# Designing a minibinder against a bacterial DUF2239 family protein

Target, a DUF2239 family protein: MLPSESRSCTAFDGTRLLASGAPDEVAAALRRAAAAGAAGPLLVFDDRSGHPVEFDLRGSEAELRAQAPPPRGRGRPRLGVSAREVTLLPRHWDWLAAQPGGASAVLRRLVERAMRDGGAQRAREAGEAVDRFMLAMAGDLPGYEEASRAFWRGQRADFARLTDPWPVDVRDHLRRLAAIAWDEAGR

Starting binder: DDEDDEDDEEEFRKEYLDRKIEEYYKLFEFLFKRVDNNPGFTPAQREEYKKRIRKMMRKFLKAFRKEE

Predicted structure:
Amino acid sequence: MLPSESRSCTAFDGTRLLASGAPDEVAAALRRAAAAGAAGPLLVFDDRSGHPVEFDLRGSEAELRAQAPPPRGRGRPRLGVSAREVTLLPRHWDWLAAQPGGASAVLRRLVERAMRDGGAQRAREAGEAVDRFMLAMAGDLPGYEEASRAFWRGQRADFARLTDPWPVDVRDHLRRLAAIAWDEAGR
Amino acid sequence: DDEDDEDDEEEFRKEYLDRKIEEYYKLFEFLFKRVDNNPGFTPAQREEYKKRIRKMMRKFLKAFRKEE
């Protein structure tokens, strides 16, 4: 299955949708909008992460680059294992002590499994994508704070009502992202 | 044990809030950059969009303080 490996992004001129899809299609739309004189800021967002995507139009083809946070391998300063004190209930310690490999190894494996849980991870990422997109494109609109609360609370009807007066292209993309996030969270 | 649980939850909450602040400041920086780098904007348009971004930043900081 390759769709999850394909990058999809969506570009706007101010609040007006320019294109959505593969990077090369979006780049072509950005070149046309720049050549025609964009009416607002040109913005591109990754459809899965909601991160803004950088592009370069200086005398060359628009180029879309990943705007994900710094490379996610082991780029943070914390390498290897480190010790921190944690507190669990006595029954948790009893259970951990009974496991092969000892409490630390078991805890590490359980945390790693939870981190790799595709459902929980996808739900979190989808929710953060909504959050980033909504702030960037609707953060100064009336009702933003109520809409954000309704989104995080899973209040679909309230969210629809609160976003109804927003610019249609922004609203429709936002609602699509929100529906994905709610479906991933089981809401 | 209950005090240790509360300390751990407070530590997690502080780390989460710090991460959120950093992410949102990067988003605001990106928005300022898009405004500054739009060759079609007049100086007046640039200032108007920046005013909107500053308003969004103030709203974010106000909401963040309430969560603290």

All structures and binding effects described here are computational predictions, which only experiments could confirm.

## The binder's helices and the target's strand region

Problem: What does p.Lys33Arg, in the binder's first helix, do to the starting design?

Solution: Predicted affinity increases. The starting binder cannot be placed reliably on the target, whereas the variant docks with Arg33 in a salt bridge to target Glu54. Lysine is also positive, so arginine's reach and broad guanidinium group probably matter. This variant becomes the reference, the best design so far, on which the next round builds.

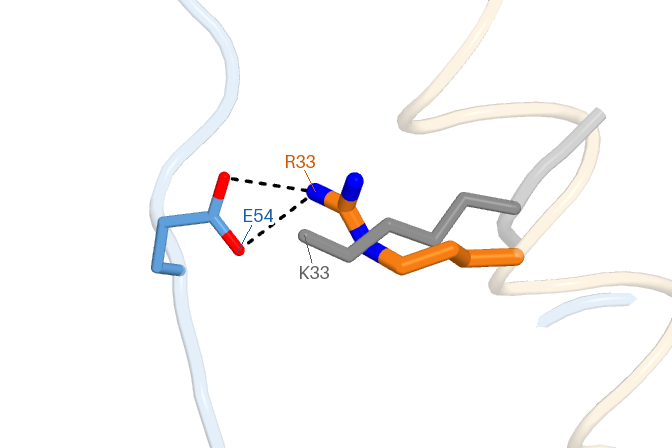
The p.Lys33Arg site, with the old side chain in gray, the new one in orange and target Glu54 in blue. Each close-up shows one of several predicted models, with close polar atoms joined by dashes; the description keeps to bonds found in a majority of the models.

Problem: How does p.Leu31Asn, also in helix 1, compare with the reference?

Solution: It underperforms badly in silico and is dropped. Leu31 rests against target Leu43 and Ala136, while the Asn31 variant has no dependable binding mode. A polar amide is probably a poor match for these nonpolar partners.

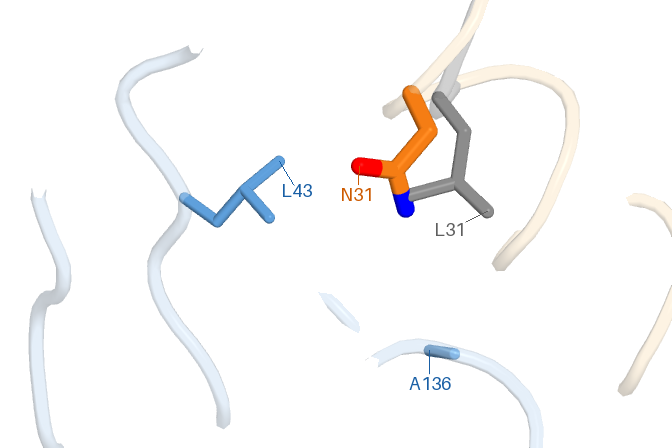
The p.Leu31Asn variant laid onto the earlier pose, with target Leu43 and Ala136.

Problem: What follows from p.Tyr49Leu in the binder's second helix?

Solution: Predicted affinity falls steeply, so Tyr49 stays. Its ring lies against target Pro41, in a loop just before a strand, and with leucine the binder's placement becomes uncertain. Aromatic faces pair well with proline rings, an interaction leucine may be unable to replace.

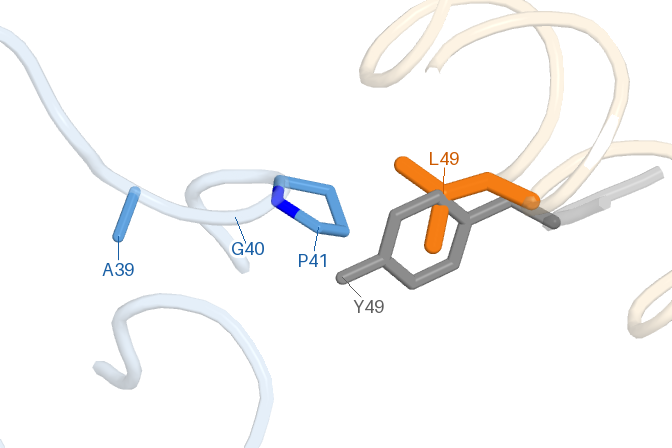
The p.Tyr49Leu site beside target Ala39, Gly40 and Pro41.

Problem: How does p.Arg34Gln in helix 1 affect the complex?

Solution: It is predicted to stabilize the complex and joins the reference. Arg34 contacts target Leu43 and Phe55; Gln34 keeps Leu43, gives up Phe55 and hydrogen-bonds to target Glu54. The shorter, neutral amide may fit this surface better. Elsewhere, binder Asp5 gains a salt bridge to target Arg91 and binder Asp8 meets target Leu89, so the source of the benefit is uncertain.

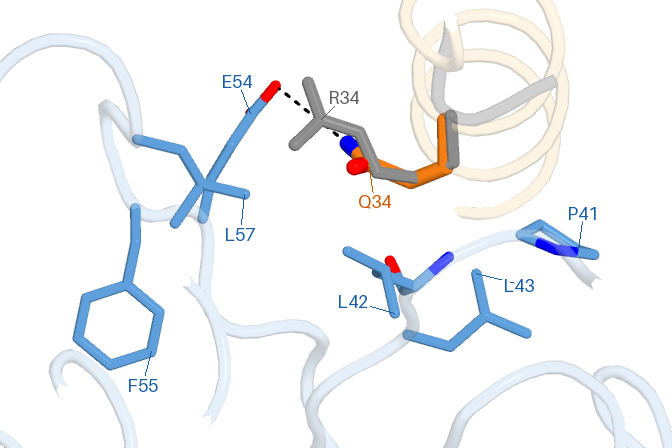
The p.Arg34Gln site among target residues including Leu43, Glu54 and Phe55.

## The target's Asp140 loop and neighboring surfaces

Problem: Does p.Lys59Arg in helix 2 make a difference?

Solution: Predicted affinity is essentially unchanged, and Lys59 remains. The lysine hydrogen-bonds to the backbone of target Gly139 and lies against Gly139, Tyr144 and Glu145. Arginine adds a backbone bond to target Leu141 but retains packing only with Tyr144. These changes may cancel. The contacts of binder Asp5 and Asp8 also vanish, suggesting that they contribute little.

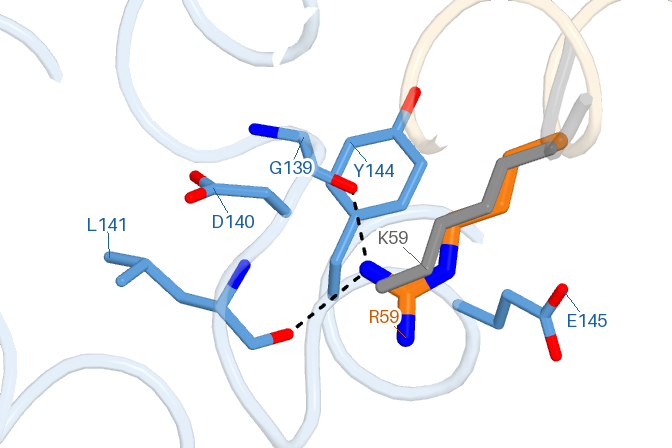
The p.Lys59Arg site with target Gly139, Leu141, Tyr144 and Glu145.

Problem: What happens with p.Phe30Met in helix 1?

Solution: The mutation is computed to be strongly unfavorable and is discarded. Phe30 covers target Leu43, Pro52 and Glu54, but with methionine no convincing docked arrangement emerges. Hydrophobicity alone seems insufficient, and this spot may need a flat, rigid ring.

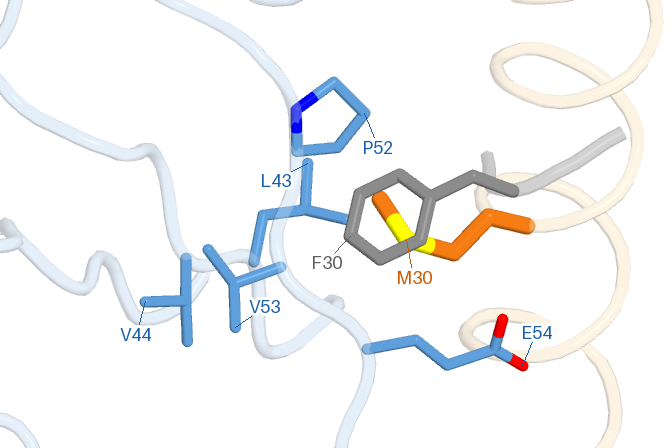
The p.Phe30Met site facing target Leu43, Pro52 and Glu54.

Problem: How does the binder fare with p.Arg52Asn in helix 2?

Solution: Predicted affinity decreases sharply, and Arg52 is retained. Arginine lies along target Asp140 and forms a salt bridge with it, whereas asparagine only grazes it. Binder Lys55, Met56 and Lys59 also lose packing against target Asp140, Ala136 and Tyr144, respectively. A short, neutral residue here apparently loosens a whole stretch of the helix from the target.

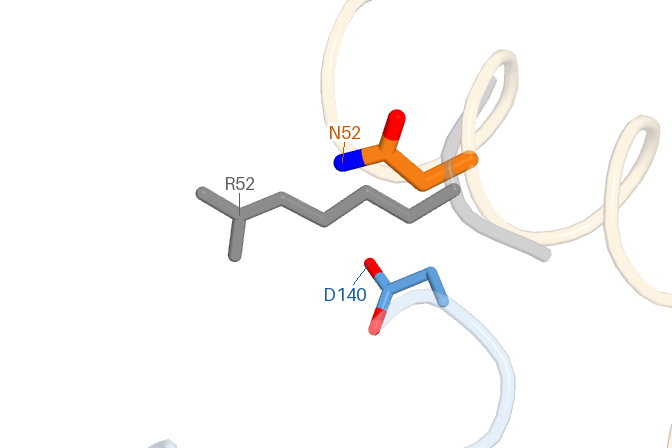
The p.Arg52Asn site next to target Asp140.

## Helix 1 across the target's helix and strands

Problem: What is the effect of p.Phe28Trp in the binder?

Solution: It is predicted to destabilize the complex severely and is not kept. Phe28 sits against Leu135 on a target helix, and the tryptophan variant has no well-defined position. Both residues are aromatic, so the larger double ring may simply not fit.

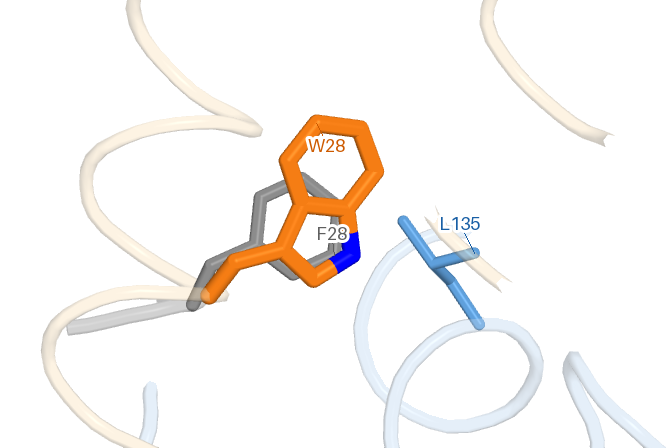
The p.Phe28Trp site with target Leu135.

Problem: Where does p.Arg33Tyr leave the design?

Solution: Predicted affinity falls far below that of the reference, which keeps Arg33. Arginine both touches target Glu54 and pairs with its charge, while with tyrosine the docking becomes unreliable. A neutral ring cannot form that salt bridge, which plausibly explains the loss.

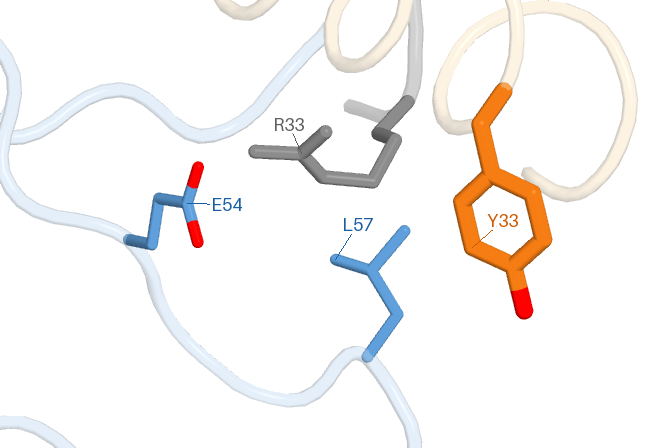
The p.Arg33Tyr site near target Glu54 and Leu57.

Problem: What does p.Phe30Tyr do to the binder?

Solution: Predicted affinity rises, and the mutation is carried forward. Tyr30 preserves the ring's packing against target Leu43 and Pro52, loses that against Glu54 and adds a hydrogen bond to the backbone of target Val44. Keeping the ring while giving its new hydroxyl a partner is the likely advantage. Binder Val35 also gains contact with target Pro41. The contacts of binder Asp5 and Asp8 disappear, as does a salt bridge from binder Arg19 to target Glu128.

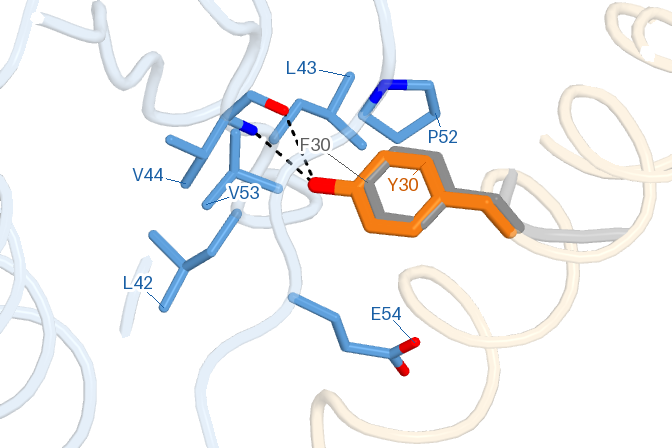
The p.Phe30Tyr site with target Leu43, Val44, Pro52 and Glu54.

## The binder's tail and helical faces

Problem: Does p.Glu68Leu, at the binder's C-terminus, alter the prediction?

Solution: Predicted affinity stays about level, and the reference stands. Neither side chain makes a lasting contact with the target from this loop, which is probably why exchanging a charge for a hydrophobic group matters so little.

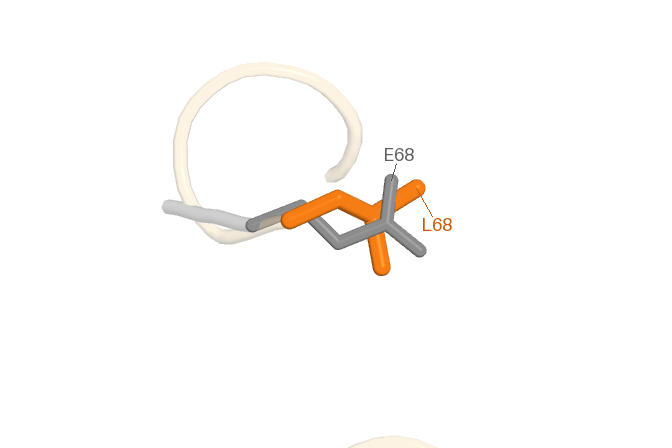
The p.Glu68Leu site, with no target residue near enough to draw.

Problem: How does p.Leu27Asp in helix 1 compare?

Solution: It is computed to be highly unfavorable, so Leu27 stays. Leucine spans target Pro52 and Ala136, but aspartate reaches only Pro52, and binder Met56 loses target Leu135. Binder Asp8 regains target Leu89, while binder Lys20 pairs with target Glu128 but also approaches the like-charged Arg132. Placing a carboxylate on a nonpolar patch probably costs more than these new contacts return.

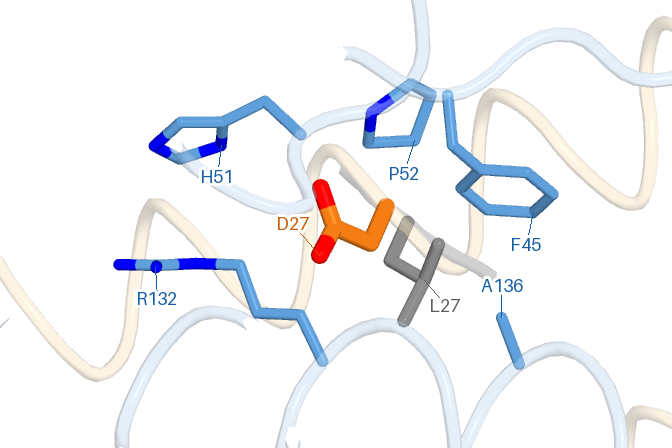
The p.Leu27Asp site amid target residues including Pro52, Arg132 and Ala136.

Problem: What comes of p.Arg33Pro in helix 1?

Solution: The variant underperforms in silico by a wide margin and is set aside. The salt bridge to target Glu54 is gone, and Pro33 finds no consistent partner. The binder shifts: its Glu23, Tyr24 and Phe28 lose packing against target His51, Arg132 and Leu135, respectively, while its Leu27 picks up Leu135. Proline's tendency to disrupt helices may compound the missing charge.

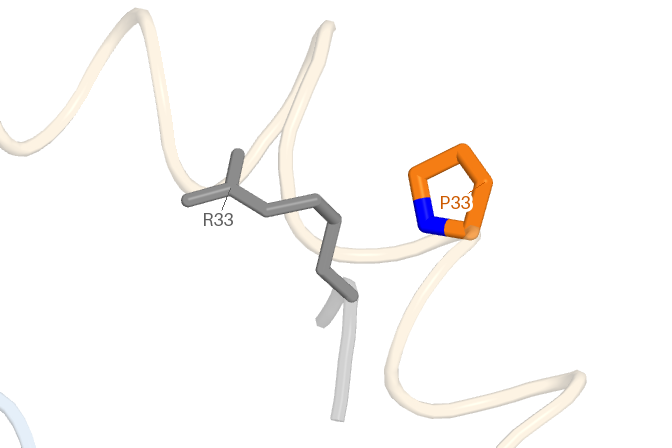
The p.Arg33Pro site, with the old binder laid onto the new pose and no target residue close enough to draw.

Problem: How does the design respond to p.Tyr24Ala in helix 1?

Solution: Predicted affinity decreases, and Tyr24 is kept. Tyrosine hydrogen-bonds to target Asp131 and the Arg132 backbone while leaning on Arg132 and Leu135. Alanine merely brushes Leu135, presumably too small for either job. Binder Met56 loses target Leu135 and Ala136, and binder Lys59 loses target Tyr144. A new salt bridge from binder Lys20 to target Asp131 and a contact from binder Leu27 to target Leu135 apparently do not compensate.

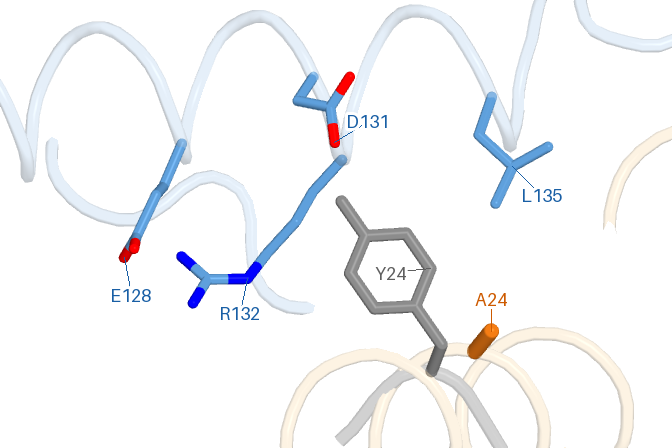
The p.Tyr24Ala site opposite target Asp131, Arg132 and Leu135.

Problem: What results from p.Leu31Tyr in helix 1?

Solution: It is predicted to destabilize the complex, and Leu31 remains. Tyrosine still touches target Leu43 but trades Ala136 for Pro41. Binder Gln34 gains target Leu42, while binder Arg52 and Lys59 lose packing against target Asp140 and Tyr144. Together with the asparagine round, this suggests that the position suits a nonpolar side chain of moderate size.

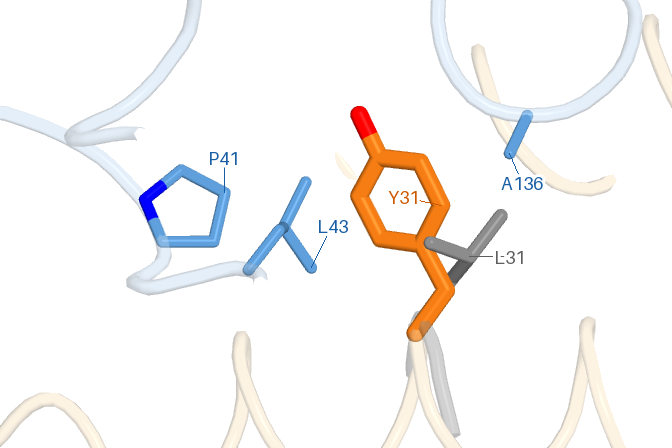
The p.Leu31Tyr site with target Pro41, Leu43 and Ala136.

Problem: What is the effect of p.Arg52Lys in helix 2?

Solution: The variant roughly matches the reference in silico, and Arg52 stays. Lysine still lies against target Asp140, though without the salt bridge. Given the large loss with asparagine, a long, positive side chain seems to matter more than that particular bond.

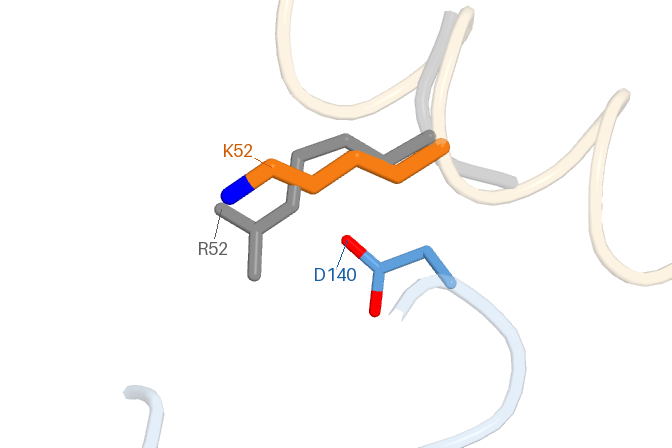
The p.Arg52Lys site alongside target Asp140.

## The whole interface

The best design carries p.Phe30Tyr + p.Lys33Arg + p.Arg34Gln. It far outperforms the starting binder in silico, although its interface is predicted with only moderate confidence.

Final binder: DDEDDEDDEEEFRKEYLDRKIEEYYKLFEYLFRQVDNNPGFTPAQREEYKKRIRKMMRKFLKAFRKEE

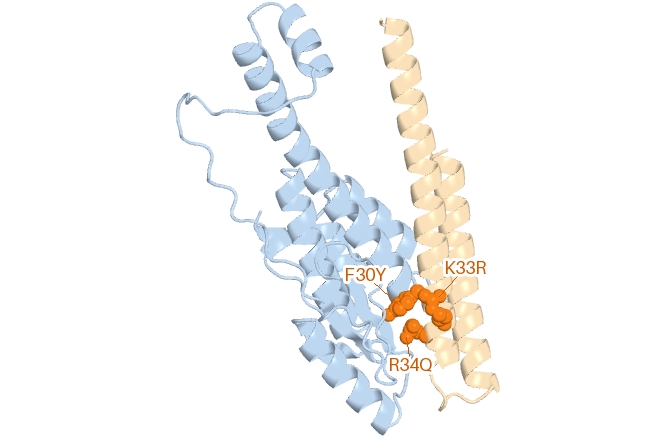
The final complex, with the target in pale blue, the binder in pale orange and the side chains of binder Tyr30, Arg33 and Gln34 as orange spheres.

The predictions favor a binder with a closely fitted nonpolar center: leucines at 27 and 31 against target Pro52, Leu43 and Ala136, and phenylalanine at 28 against target Leu135. Tyrosines suit the surrounding positions, with binder 49 resting on target Pro41, and binder 24 and 30 combining ring packing with hydrogen bonds to target Asp131 and the Val44 backbone, respectively.

The target's acidic residues appear to prefer long, positive partners: arginine at binder 33 for Glu54, and arginine or lysine at binder 52 for Asp140. Either also serves at binder 59, whereas glutamine is favored over arginine at 34.

The changes to avoid in the binder, by these predictions, are small polar residues at 27 or 31, bulkier rings at 28 or 31, removal of the rings at 24, 30 or 49, a short neutral residue at 52, and tyrosine or proline at 33.